Side-Chain Replacements in a Nanobody Against a CBS Domain Protein

The target is a CBS domain protein from Cocleimonas, possibly just one domain of it: MKTINQILDVKGNQVYVTTPETCVIDAVKEMAKMKCGALIVLQESDIVGVITEQDFTRRVLLNDLDTNKTKVGEVMSSEVAVIEPQKTVSEGMAIMTDKRIRHLPVIDSNNDLIGIISIGDLVKEVIAEQETIIGQLEQYIHS

The starting nanobody, numbered sequentially along its chain: EVQLVESGGGLVQAGGSLRLSCVASGIDIRYSDFAWYRQPPGNERDWVATIGYRNTFYADSVKGRFTVSRDNAKNTLYLQMNSLEPEDTATYYCWDMDDLIWGQGTLVTVSS

Predicted starting complex, target first:
């Protein structure tokens, strides 16, 4: 099973951040500009939440909140767990399932934020590993 | 089924205090993000405060006067409102941000 660090090697280590005081429309514009679906929310260097395109759609747009007045801190997902890069894909999925979260900031041994992974990133890796195992078994049977 | 029921609203003189309650059912409040919003008569809903897992955030207009809290044993969220002003007059709603469920609201009227 691959590690989180191996996922980041493929996905990229770029981390996009915002603050609780940022307007949600500006956060979404940043997501669009950087082609990402989530930003890590920092307050005085502490991770205090994650804001996603889904949060914008479900919490802001569907509830008719003013996109020009609503700030990230008002509507972000505040239950944040982190993961170390040496943890496995399975361990990441377990954390996400247990805590009902869809994104994990990745923190290295120096306590530096080095990336973010999504449930979609982990699911893709699980599917790819299963396809590899099936292919190896098929070659064994035909040999 | 998630349901939220606010209570504790009423008429209060300027400078007074009220404590609003939001009783949750169908969910354990420890594991969700919640917010308080208010809707002044004839106006749109305004954000008041968010109570998250580790942090609370307040609108500038209520900082220092309003405090949010949880009572996990009673599965209840609170909004303590002190030093009330006539512009605090509104219907106050609690909101389960994970299930996207709003309460029915409780009216607060602050007289001058």
């Amino acid at each position: 099973m691959k590690t989180i660090n191996q996922i980041l090697d493929v996905k990229g280590n770029q981390v996009y951040v915002t603050t609780p005081e940022t307007c949600v429309i500006d956060a979404v514009k940043e997501m669009a500009k950087m082609k990402c679906g989530a930003l890590i929310v920092l307050q005085e260097s502490d991770i205090v939440g994650v804001i996603t395109e889904q949060d914008f759609t479900r919490r802001v747009l569907l509830n008719d909140l003013d996109t020009n007045k609503t700030k990230v801190g008002e509507v972000m997902s505040s239950e944040v767990a982190v993961i170390e890069p040496q943890k496995t894909v399975s361990e990441g999925m377990a954390i996400m399932t247990d805590k009902r979260i869809r994104h994990l900031p990745v923190i290295d041994s120096n306590n530096d934020l080095i990336g973010i992974i999504s449930i979609g990133d982990l699911v893709k890796e699980v599917i790819a590993e299963q396809e590899t195992i099936i292919g190896q078994l098929e070659q064994y049977i035909h040999s | 089924e998630v349901q939220l029921v606010e209570s504790g609203g009423g008429l209060v003189q300027a400078g007074g205090s009220l404590r609003l309650s939001c009783v949750a059912s169908g969910i354990d409040i420890r594991y969700s993000d919640f917010a308080w919003y208010r809707q002044p008569p004839g106006n749109e809903r305004d954000w008041v405060a968010t109570i998250g897992y580790r942090n609370t955030f307040y609108a500038d207009s209520v900082k220092g006067r309003f405090t949010v809290s949880r009572d996990n044993a009673k599965n209840t969220l609170y909004l303590q409102m002190n030093s009330l002003e006539p512009e605090d007059t509104a219907t106050y709603y609690c909101w389960d941000m994970d299930d996207l469920i709003w309460g029915q609201g409780t009216l607060v009227t602050v007289s001058s």

All structures and effects here come from computational prediction, not from measurement.

What does Y53I+M97I+L100H do? In the binder, Y53 in CDR2 touches target E79 and hydrogen-bonds to S78 through its backbone. In CDR3, M97 lies against target R59 and V75, with a backbone hydrogen bond to R59, and L100 touches R58 and R59.

Prediction: The step is strongly deleterious. The variant cannot be placed reliably on the target, and no single replacement can be blamed.

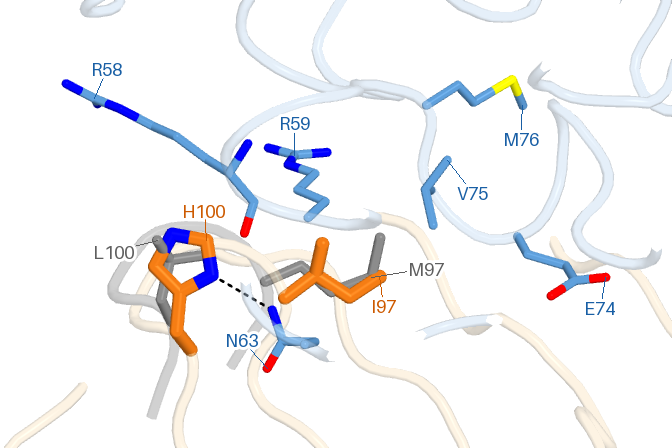
M97I and L100H near target R58, R59, N63 and V75, with old side chains gray, new ones orange and target residues blue. Each close-up shows one of several predicted models, with close polar atoms joined by dashes; the description keeps to bonds found in a majority of the models.

How does F57Q+M97E fare? Binder F57 in CDR2 rests on target P20 and M76, and M97 on R59 and V75.

Prediction: This is strongly deleterious too, leaving the binding mode uncertain. Making two hydrophobic contacts polar at once may cost too much. The starting design remains the running best.

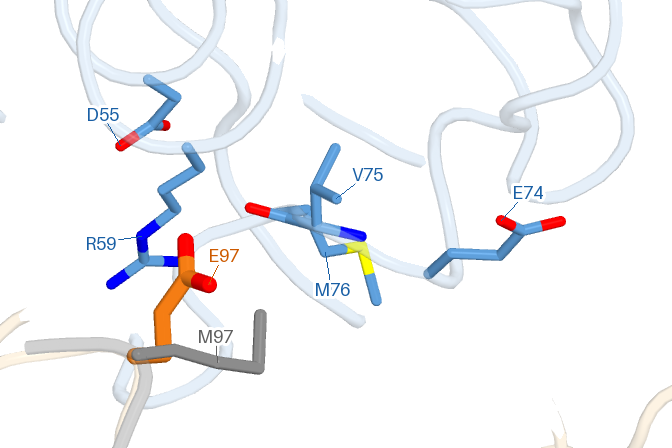
M97E laid onto the earlier design's pose, near target D55, R59 and V75.

What about D98N alone? Binder D98 in CDR3 forms a salt bridge with target R59.

Prediction: The replacement is beneficial and enters the running best. N98 hydrogen-bonds to R59 instead. Binder D33 already pairs with that arginine, so a neutral partner may suit it better than a second acid.

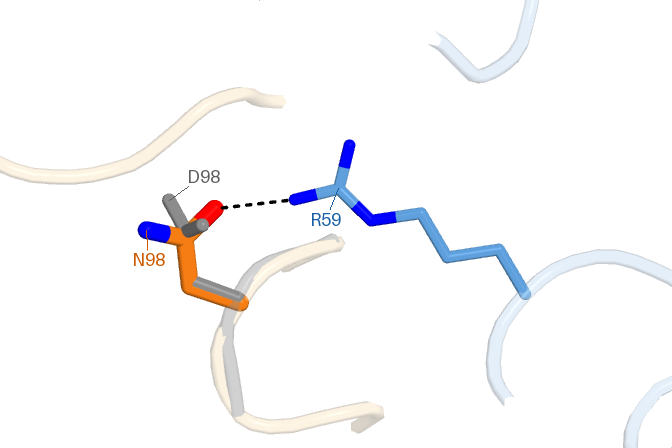
D98N beside target R59.

What follows from D33E+L100I? Binder D33 in CDR1 makes a salt bridge with target R59 and hydrogen-bonds to both the side chain and backbone of S78. Binder L100 now touches just R58.

Prediction: The pair is strongly deleterious. E33 keeps those bonds and reaches target S77, while I100 touches R58 and R59. However, binder F57 loses target P20, and binder W95 loses L65. The longer acid or the reshaped side chain at 100 may shift the binder's seating.

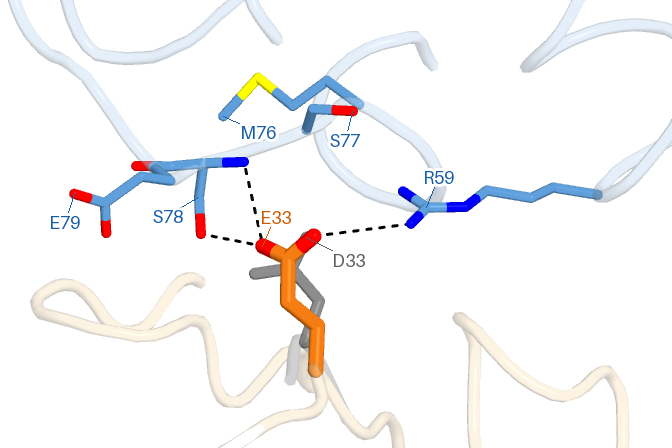
D33E among target R59, S77 and S78.

How does N55Q+W95R compare with the running best? Binder N55 in CDR2 touches target V48, and W95 in CDR3 spreads across R59, N63 and L65.

Prediction: A strongly deleterious effect, with no dependable placement of the binder. The likelier cause is R95, which removes a broad ring and brings positive charge near target R59, though it is not tested alone.

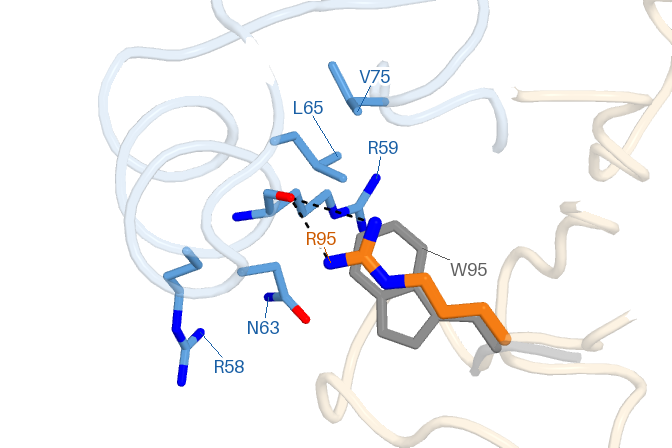
W95R near target R59, N63 and L65.

What happens with M97L, at the binder methionine lying against target R59 and V75?

Prediction: It is neutral and is not kept. Leucine, similarly sized and hydrophobic, preserves both contacts and the backbone hydrogen bond. Binder D33 and N98 lose their bonds to R59 without evident net cost.

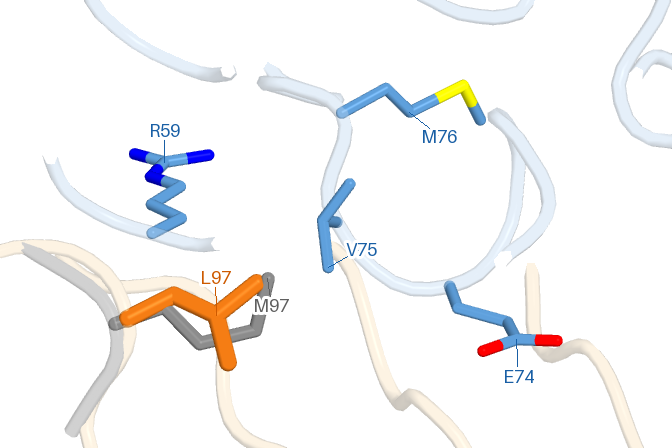
M97L beside target R59 and V75.

What is the effect of G52Q? Binder G52 in CDR2 only grazes target S78.

Prediction: The change is deleterious. Q52 touches S78 and hydrogen-bonds to the backbone of target M76, and binder N98 gains a backbone bond to R58. Yet binder Y53 loses its hold on S78 and E79, suggesting that the added side chain pushes its neighbour away.

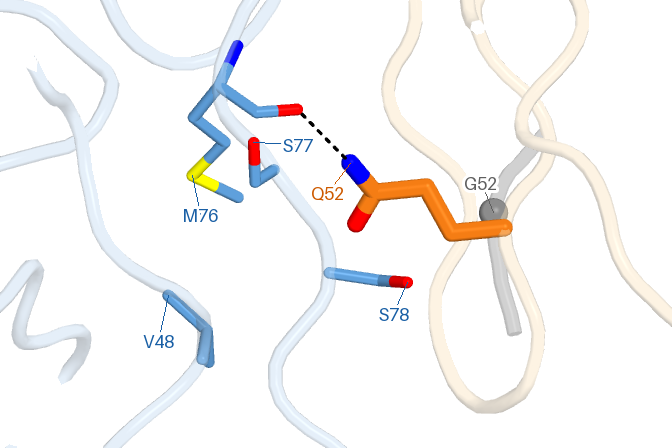
G52Q near target M76, S77 and S78.

Where does Y31N+F57R+D99N lead? Binder F57 covers target P20 and M76, while Y31 in CDR1 and D99 in CDR3 have no lasting contact with the target.

Prediction: The step is beneficial, and all three replacements carry forward. R57 still touches target P20, adds G73, forms a salt bridge with E21 and hydrogen-bonds to Q43, although binder D33 loses its salt bridge. Arginine's long stem and charged tip plausibly suit this mixed patch. N31 and N99 stay off the target, but their share cannot be separated.

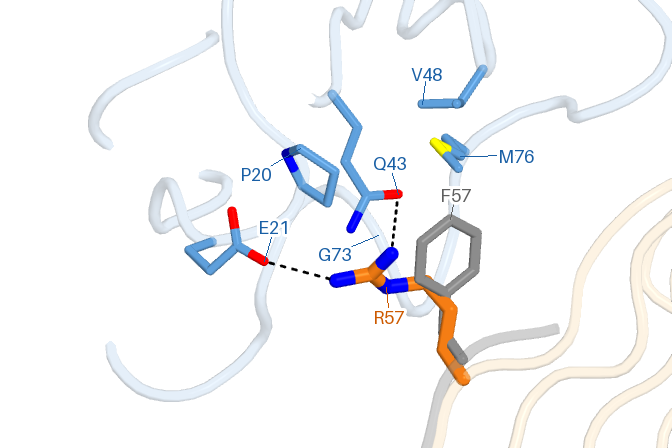
F57R among target P20, E21, Q43, G73 and M76.

What does G52P+N55H bring? In the running best, binder G52 just brushes target S78, and N55 just brushes V48.

Prediction: Together they are deleterious. P52 and H55 rest more fully against those same residues, so the contacts do not explain the loss. Proline may constrain the loop unfavorably.

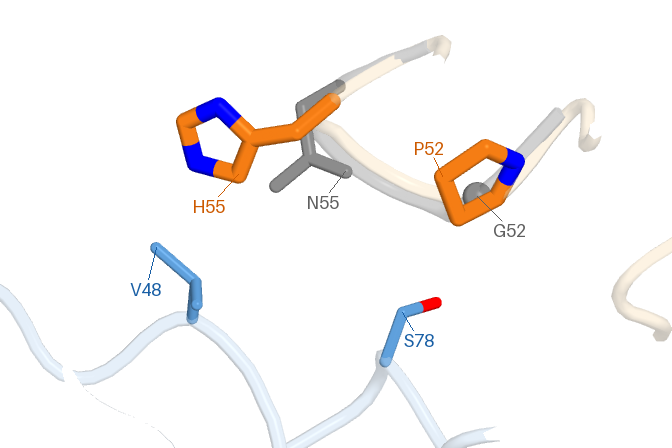
G52P and N55H beside target S78 and V48.

How about G52H+M97L+N98Y? Binder G52 skims target S78, M97 touches R59 and V75, and N98 hydrogen-bonds to R59.

Prediction: This combination is deleterious. H52 meets target M76 and S78, while L97 keeps V75 and its backbone bond but no longer lies against R59. Y98 touches R59 and S77 without the hydrogen bond, and binder Y53 again loses E79. With M97L neutral earlier, crowding at 52 or the lost bond at 98 is the likelier cause.

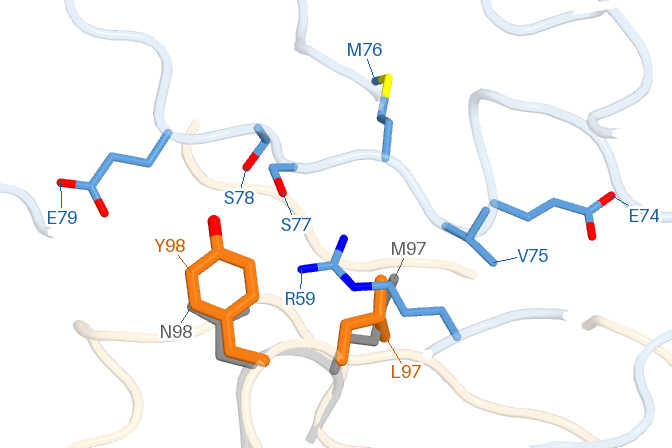
M97L and N98Y near target R59, V75 and S77.

What comes of F34L+L100D? Binder F34 in CDR1 makes no consistent contact with the target, and L100 leans on target R58.

Prediction: The pair is beneficial and joins the running best. D100 hydrogen-bonds to target N63, and binder D33 regains its salt bridge with R59, though M97 loses its backbone bond. An acid may suit this polar spot near two target arginines. L34 remains off the target but could contribute indirectly.

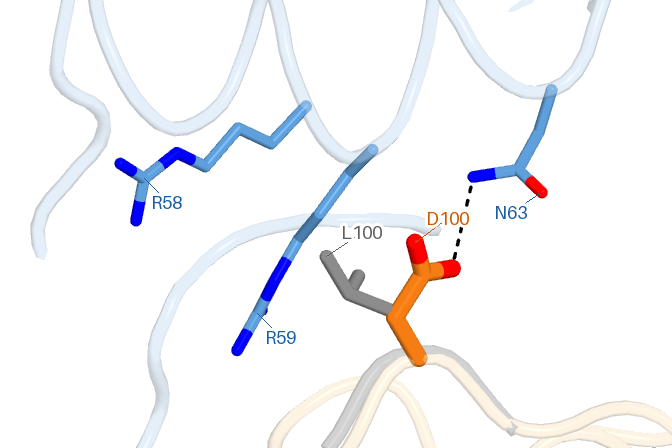
L100D near target R58, R59 and N63.

What does D28T+R30G+M97L change? Binder D28 and R30 in CDR1 do not engage the target, while M97 touches R59 and V75.

Prediction: The result is neutral, so the running best stands. T28 and G30 also stay clear of the target. L97 keeps both contacts and restores the backbone bond to R59.

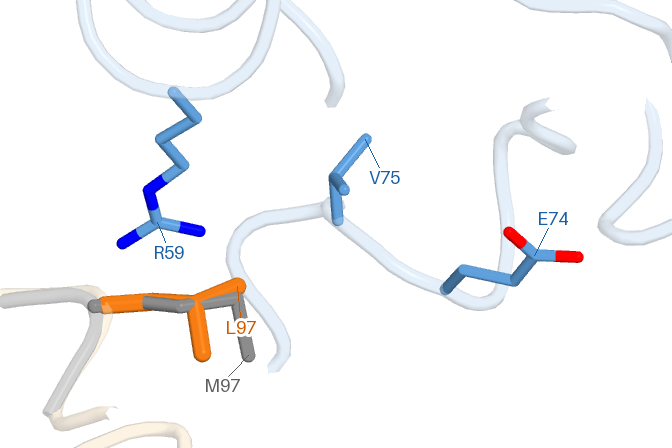
M97L with target R59, E74 and V75.

And D28T+M97L, at the noncontacting binder aspartate and the methionine against target R59 and V75?

Prediction: Neutral again, and not retained. L97 makes the same contacts as in the previous step, and position 28 seems indifferent to losing its charge.

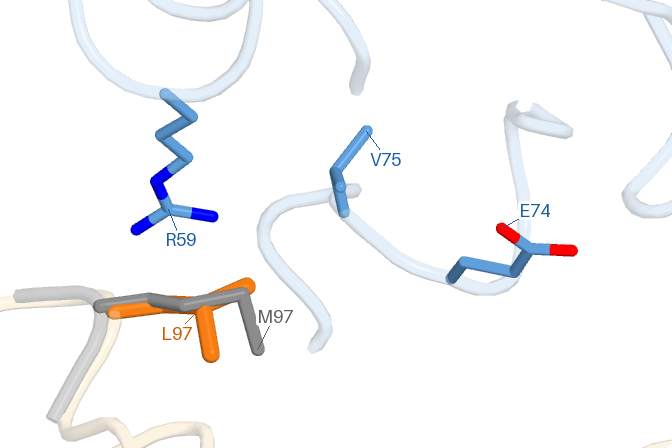
M97L next to target R59 and V75.

How does R30G+M97L do, replacing that same methionine and the binder arginine that lies off the interface?

Prediction: This step is likewise neutral and is set aside. L97 behaves as before, and the side chain at 30 appears dispensable.

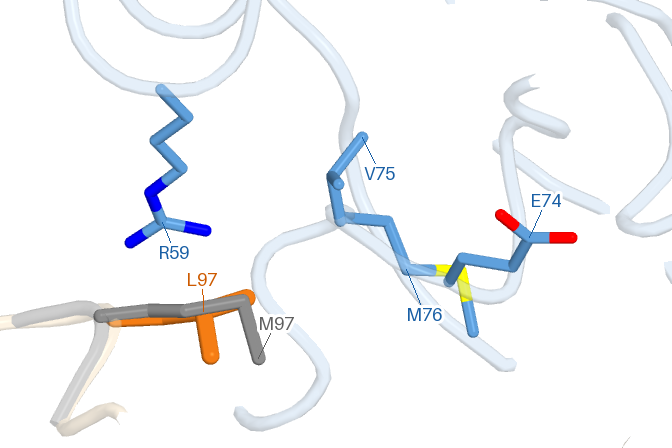
M97L near target R59, V75 and M76.

What does M97L do alone in the present running best, where the methionine still touches target R59 and V75?

Prediction: The effect is neutral, and methionine stays. Leucine holds both contacts and recovers the backbone bond to R59, which apparently offers no net advantage.

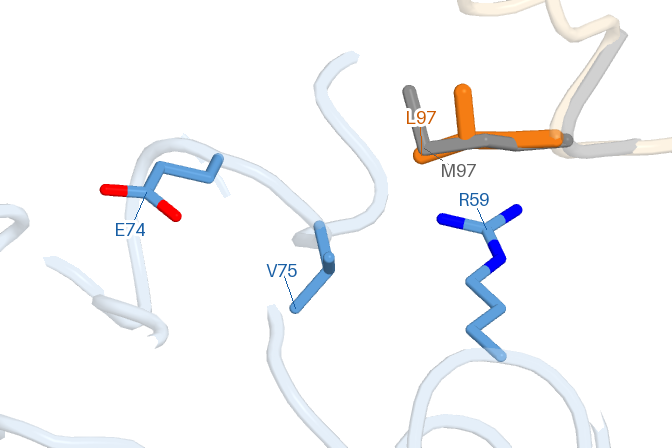
M97L against target R59 and V75.

The best design overall carries Y31N+F34L+F57R+D98N+D99N+L100D and is predicted to be far better than the start, with a confidently modelled interface: EVQLVESGGGLVQAGGSLRLSCVASGIDIRNSDLAWYRQPPGNERDWVATIGYRNTRYADSVKGRFTVSRDNAKNTLYLQMNSLEPEDTATYYCWDMNNDIWGQGTLVTVSS

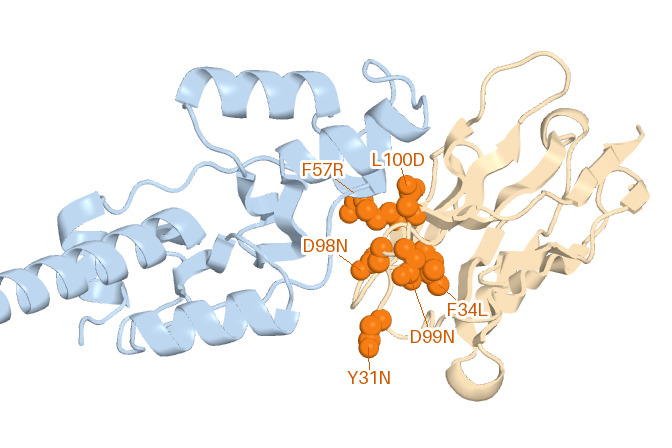
The final complex, with the target pale blue, the binder pale orange and side chains that differ from the start as orange spheres.

The predictions favor a binder that surrounds target R59 with complementary side chains: aspartate at 33, which also bonds to target S78, neutral asparagine at 98, tryptophan at 95, and methionine or leucine at 97 against target V75. They also favor arginine at 57 for target E21 and Q43, and aspartate at 100 for N63, although both arrive alongside other replacements.

In the model, binder T50 and Y53 hold target E74 and S78 through hydrogen bonds. The binder's framework helps as well, with Y37 on target L65, W47 on E74, W102 on N63, and E44 pairing with K69 despite nearby D66.

The predictions argue for keeping glycine at binder position 52, since every step that replaces it is deleterious even as that position gains contacts. On weaker evidence from combined replacements, they discourage a charge at 95 or 97, a longer acid at 33 and a bulky ring at 98. Added contacts alone are a poor guide on this target, especially when they disturb those already in place.